# Fitting a minibinder to a Sphingomonas histidine kinase

How can a small helical protein cover a surface where oily and charged side chains lie side by side? Burying nonpolar groups is usually favorable, but burying a charge without a partner is costly. A site of helices and loops on a Sphingomonas histidine kinase poses this problem for a 69-residue minibinder.

Target sequence, possibly a single domain of the kinase: MGDARAWGFFDSDAPFDEETRARLLAEGIVRATWESAPDGLIEIDSPSWRFYTGQSFDDWKGYGWLTAIHPEDRIATVTQWRNTVQDQQAVDAEYRLKGQDGNYRWMHVHAVPLRDENGKIIKWFGVNIDIHDSKAKGIRP

Starting binder: ERERAAFRLAEFFLSKGSLAVLDDDPEILDVFTAEELRFVAKYIEETRGGDPAYRRLVAKMRRVLRERQ

Folding the sequences together gives this model.
Amino acid sequence: MGDARAWGFFDSDAPFDEETRARLLAEGIVRATWESAPDGLIEIDSPSWRFYTGQSFDDWKGYGWLTAIHPEDRIATVTQWRNTVQDQQAVDAEYRLKGQDGNYRWMHVHAVPLRDENGKIIKWFGVNIDIHDSKAKGIRP
Amino acid sequence: ERERAAFRLAEFFLSKGSLAVLDDDPEILDVFTAEELRFVAKYIEETRGGDPAYRRLVAKMRRVLRERQ
Repeated sequence: MGDARAWGFFDSDAPFDEETRARLLAEGIVRATWESAPDGLIEIDSPSWRFYTGQSFDDWKGYGWLTAIHPEDRIATVTQWRNTVQDQQAVDAEYRLKGQDGNYRWMHVHAVPLRDENGKIIKWFGVNIDIHDSKAKGIRP
Repeated sequence: ERERAAFRLAEFFLSKGSLAVLDDDPEILDVFTAEELRFVAKYIEETRGGDPAYRRLVAKMRRVLRERQ
């Protein structure tokens, strides 16, 4: 797993505006988009997360999203996310996410901080890109 | 803010989802700081100390804390 900065997750402008997010969700390659508080906690709901995972907001807020992560991936994922928040750098991660149908699919997750004019993080944005079919063929995203 | 974050962690460990997570991998407790685990253990003990399952959870957290010393 590479350095989050080395992966170049999105230019600051394009992937996170509302039009781009809506397009990626409509194309079906992005399964969920989400945002978190500066400390990494889920405090704002995501309809796409709920639709994909079947979790209610009460189920997935805070740390509840861990229950949708494949058991084998949970420790690495939550450790990486907590380190990302502490390091204040964009991250690329891979983990298996459980859909409503109970099946796990590999996701590539990109998350970036949004900063105010003083450089203070005001929120994090993230996207989950379904890479399961590519990963099954040995193709890296 | 730190108080808010620690409270959200306690809420997770009181949820049904956390019991499954802990059954799958009890080492997930190693992810959290000693300060976080102390807060959560105290909170669960004060609010759910009469429930044997939560007493066992608190005992696990306290074992992890002792092992870090």

All structures and binding effects here are model predictions, and experiments might show something different. Each design is built on and compared with the best so far, called the reference, which is initially the starting binder. Mutations always refer to the binder.

## Helices 1 and 3

What does R4E, a charge reversal in helix 1, do? Predicted binding is about the same, so the reference stays. R4 forms salt bridges with target D39 and E43, whereas E4 has no lasting contact. The binder shifts and its R8 pairs with D39, which may make up for the loss.

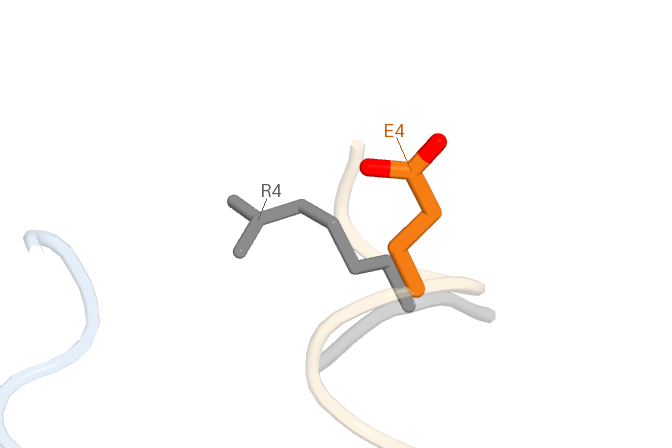
R4E, with the old binder laid onto the new pose and no target residue near enough to draw; in close-ups, old side chains are gray, new ones orange and target residues blue. Throughout, dashed lines are the polar contacts of just the one model drawn; the text follows the consensus of the predictions, so the two can differ.

How do E27Q and V31Y fare together in helix 3? They bring a large predicted loss. E27 only grazes target I75, while V31 packs against target V78. The variant has no reliable pose. Tyrosine may be too bulky for the valine's place, but the mutations are not tested separately.

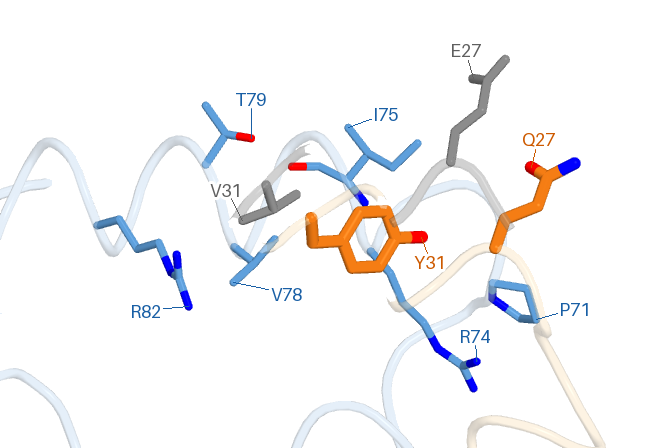
V31Y and E27Q with target P71, R74, I75, V78, T79 and R82.

What about R8F with F12E in helix 1? Predicted binding is essentially unchanged, and the pair is not kept. R8 packs on target L41 and pairs with E43, while F8 rests against D39. F12 lies on target Y63 and G64, while E12 packs on L41 and Y63 and hydrogen-bonds to Y63, though near the like charge of D39. As the pose shifts, binder F13 and S15 gain contacts and R4 and L9 lose theirs, so the changes may cancel.

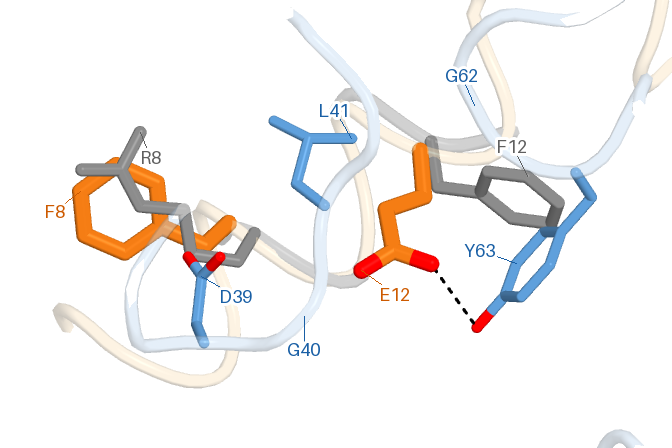
F12E and R8F with target D39, L41, G62 and Y63, the old binder laid onto the new pose.

## The interface around target R74 and R82

What follows from F32I, in the loop after helix 3? Predicted binding is much weaker. F32 packs against target Y63 and R82, and with I32 the binder cannot be placed with confidence. A flat ring suits both a tyrosine and an arginine, and a shorter, branched side chain probably cannot replace it.

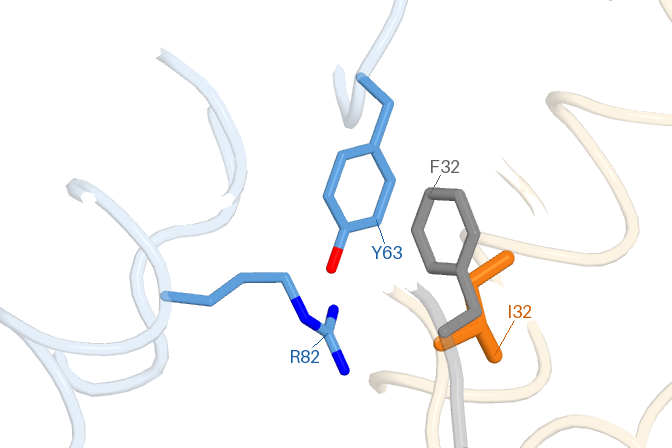
F32I with target Y63 and R82.

What is the effect of V21T in helix 2? This design is predicted to bind far more weakly. V21 packs on target T67 and R74. T21 still touches R74 and hydrogen-bonds to it, but the T67 contact goes, as does that of binder F12 with target G64. The hydrogen bond apparently does not repay the lost nonpolar packing.

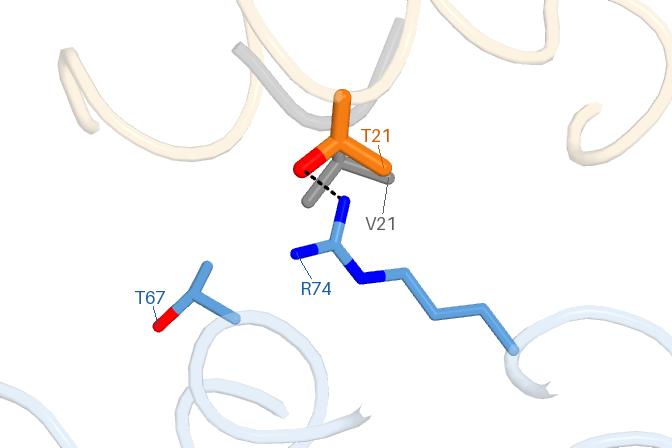
V21T with target T67 and R74.

How does D25M, in a loop, combine with E36W in helix 4? The result is a large predicted loss, with no dependable pose. In the reference, D25 lies against target I75 and E36 forms a salt bridge with target R82. Tryptophan cannot supply that charge, though either mutation could be responsible.

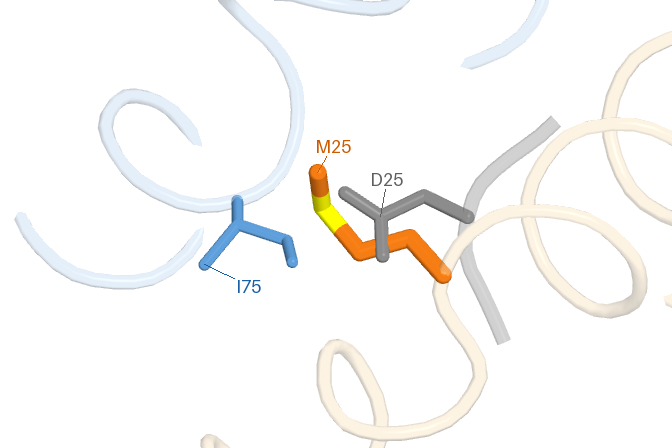
D25M with target I75, the variant laid onto the reference pose.

What happens with E1K at the N-terminus and F32K? Predicted binding falls sharply, and the binder's placement becomes uncertain. E1 has no steady target contact, so suspicion falls on position 32, where lysine removes the ring from target Y63 and would bring a positive charge near R82. That fits F32I, although E1K may contribute.

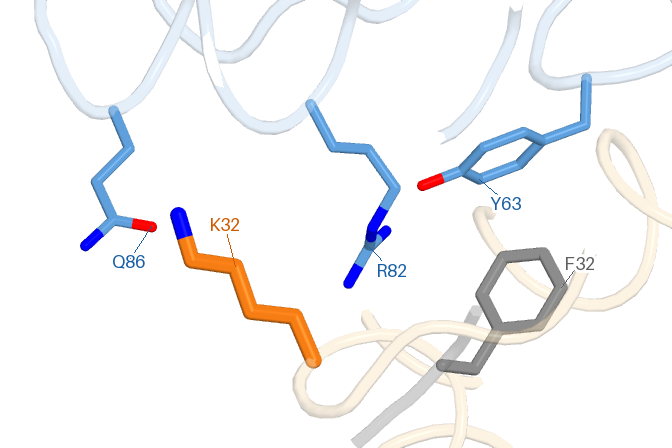
F32K with target Y63, R82 and Q86, the variant laid onto the reference pose.

What does E27F do in helix 3? Predicted binding is weaker. The ring only brushes target I75, just as the glutamate does, so it adds little packing. Binder R4 loses its salt bridges while R8 gains one with target D39, but a similar exchange is harmless in R4E. The contacts leave this loss unexplained.

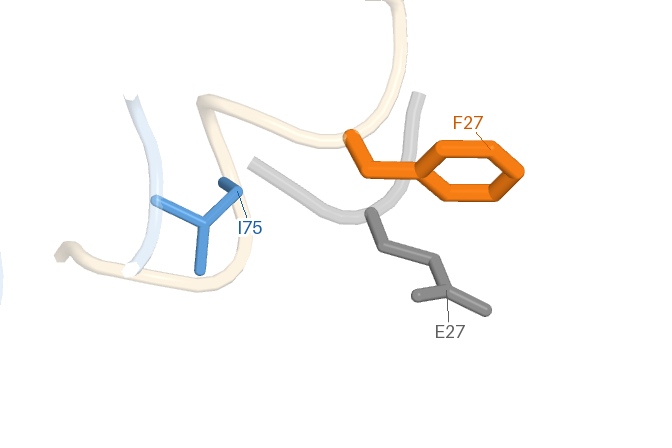
E27F with target I75.

## Around target T67, V78 and the acidic loop

How do G17A in helix 2 and T33I in a loop fare? Together they give a large predicted loss and no trustworthy pose. G17 lightly touches target T67, and T33 lightly touches target R82. Either mutation might crowd the interface or disturb the binder's backbone.

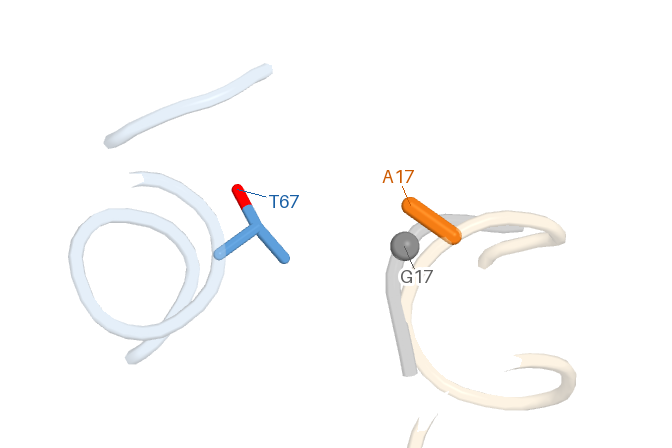
G17A with target T67, the variant laid onto the reference pose.

And E1M with V31L? The design is predicted to bind much more weakly, and its pose is unresolved. E1 makes no regular contact, whereas V31 sits on target V78. Leucine is also nonpolar but reaches farther. Together with V31Y, this suggests limited room, although neither mutation is tested alone.

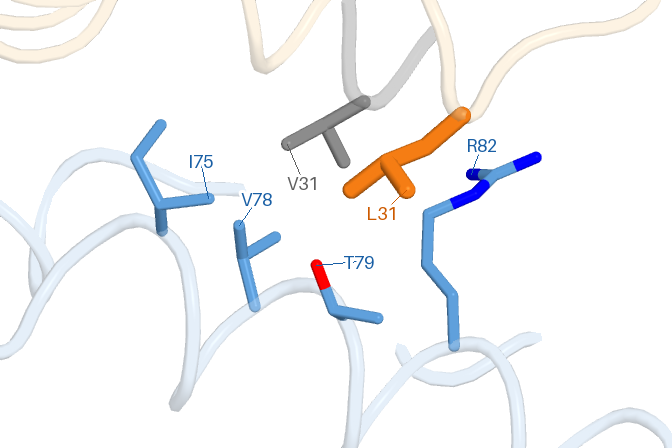
V31L with target I75, V78, T79 and R82.

What comes of R4H with D25P? Predicted binding is far weaker, with no convincing pose. The mutations remove the arginine paired with target D39 and E43 and the aspartate beside I75. Since R4E is tolerated, the likelier cause is proline restricting the loop's backbone.

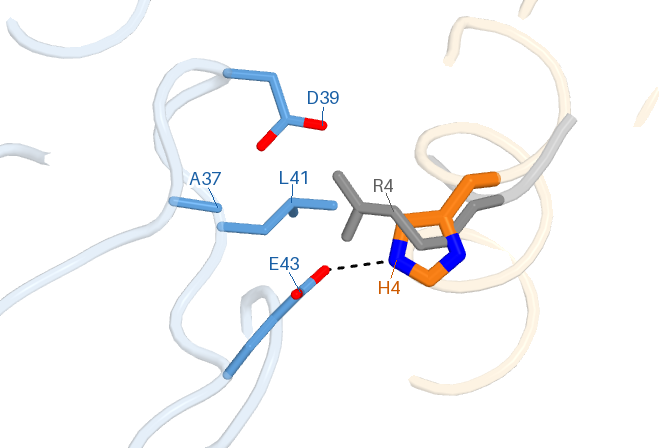
R4H with target A37, D39, L41 and E43.

How does G17Y fare on its own? It causes a large predicted loss. Glycine just reaches target T67, and with tyrosine there is no credible pose. Taken with the G17A design, this suggests that a side chain here obstructs close approach or disfavors a backbone shape that glycine allows.

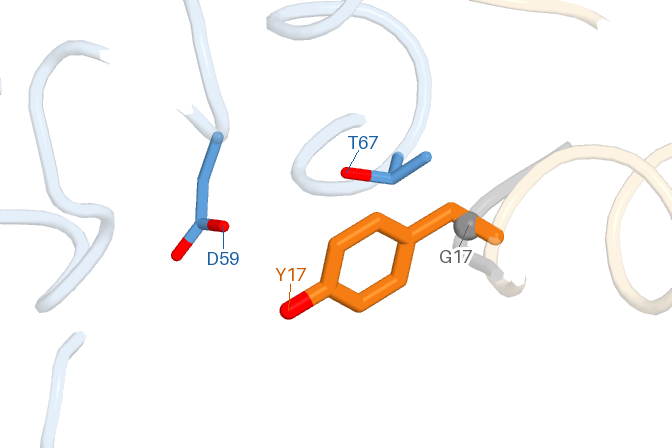
G17Y with target D59 and T67.

What about L9I and F12I in helix 1? Predicted binding drops steeply. L9 and F12 both pack on target Y63, with F12 also on G64, and the variant has no well-defined pose. Isoleucine branches near the backbone, which may suit the helix or this surface poorly, but the two effects cannot be separated.

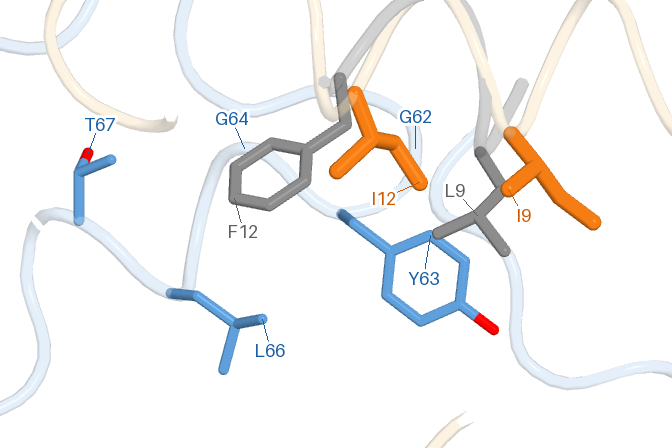
F12I and L9I with target G62, Y63, G64, L66 and T67, the variant laid onto the reference pose.

What does E36D do in helix 4? It produces a large predicted loss. Both E36 and D36 form a salt bridge with target R82, so the contacts do not explain it. The shorter aspartate may strain the pairing or support the helix less well.

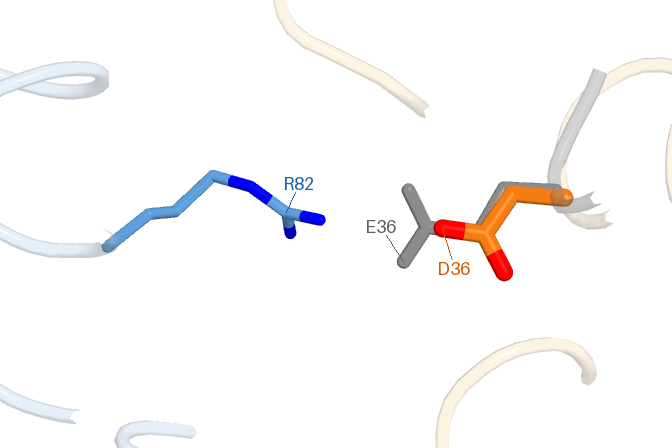
E36D with target R82.

## Helices 1 and 2 around target Y63

What is the effect of F12N in helix 1? Predicted binding is much stronger, and this design becomes the reference. F12 lies on target Y63 and G64, whereas N12 packs against L41, G62 and Y63. In the shifted pose, binder F13 reaches Y63, S15 meets K61, and R8 takes over from R4 in pairing with D39.

A small, neutral, polar side chain may let the helix settle better against the target's loops. The F12E design also shifts, but it puts an acid near D39 and lacks R8, which could explain why it shows no predicted gain.

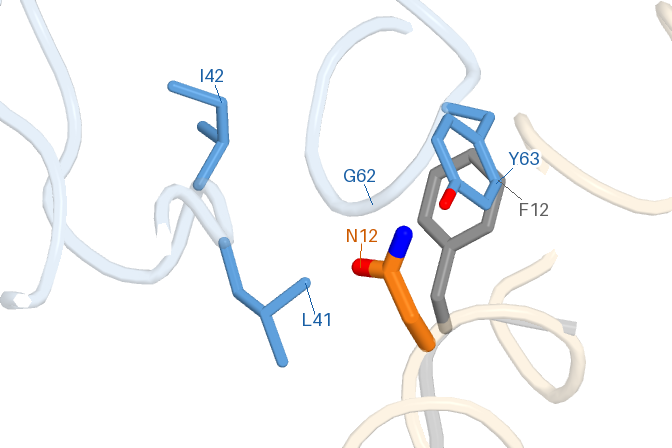
F12N with target L41, I42, G62 and Y63, the old binder laid onto the new pose.

How does V21H fare in helix 2 of this reference? It is predicted to bind far more weakly and is not kept. V21 now packs on target Y63, L66 and T67, and histidine leaves the pose in doubt. As with threonine, polarity seems to be unwelcome here, and the ring may also fit badly.

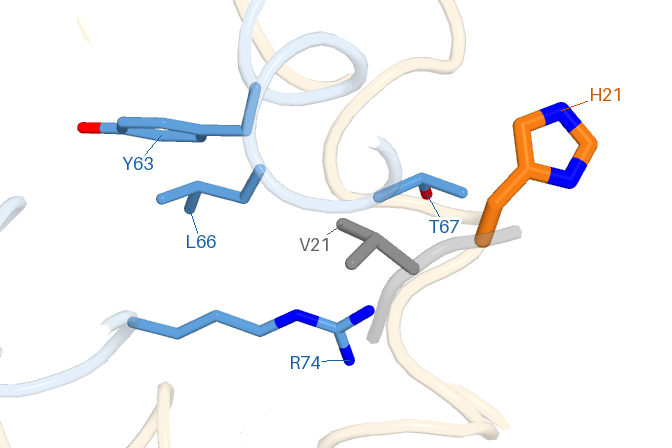
V21H with target Y63, L66, T67 and R74, the variant laid onto the reference pose.

What do S15A, in a loop, and V21I do together? They give a predicted gain, and both are carried forward. S15 packs on target K61 and hydrogen-bonds to its backbone, while A15 only skims K61 and G62. I21 keeps valine's contacts with target Y63, L66 and T67 and also reaches R74. Extra nonpolar packing is a plausible cause, but neither mutation is isolated.

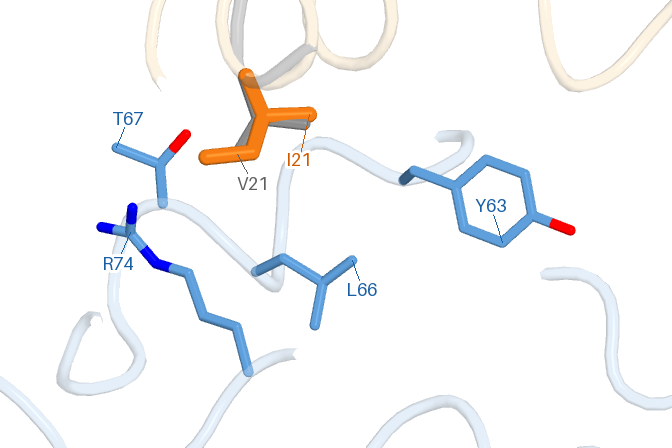
V21I with target Y63, L66, T67 and R74.

## What this target wants from a binder

The best design carries F12N, S15A and V21I. It has a confidently modelled interface and is predicted to bind much more tightly than the starting binder.

Its sequence is: ERERAAFRLAENFLAKGSLAILDDDPEILDVFTAEELRFVAKYIEETRGGDPAYRRLVAKMRRVLRERQ

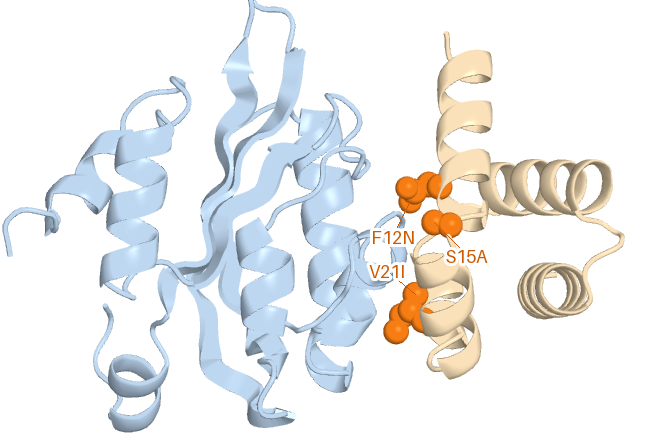
The final complex, with the target pale blue, the binder pale orange and the mutated side chains as orange spheres.

The predictions favor a binder that surrounds target Y63, here with L9, N12, F13, S18, I21 and F32. Among the residues tried, they favor small, neutral asparagine at binder position 12, a branched nonpolar side chain at 21 and an aromatic ring at 32. Binder I28 and V31 extend the packing to target L66 and V78, and glycine at 17 hydrogen-bonds backbone to backbone with target D58.

Complementary charges border this packing. Binder R8 pairs with target D39 and E43, K16 with D59, D24 and D25 with R74, and E36 with R82, while R4 appears dispensable.

The predictions argue against polar residues at 21, bulk at 17, phenylalanine at 27, losing the ring at 32 and shortening the glutamate at 36. Less certainly, because the evidence comes from paired mutations, they discourage enlarging V31 or replacing D25.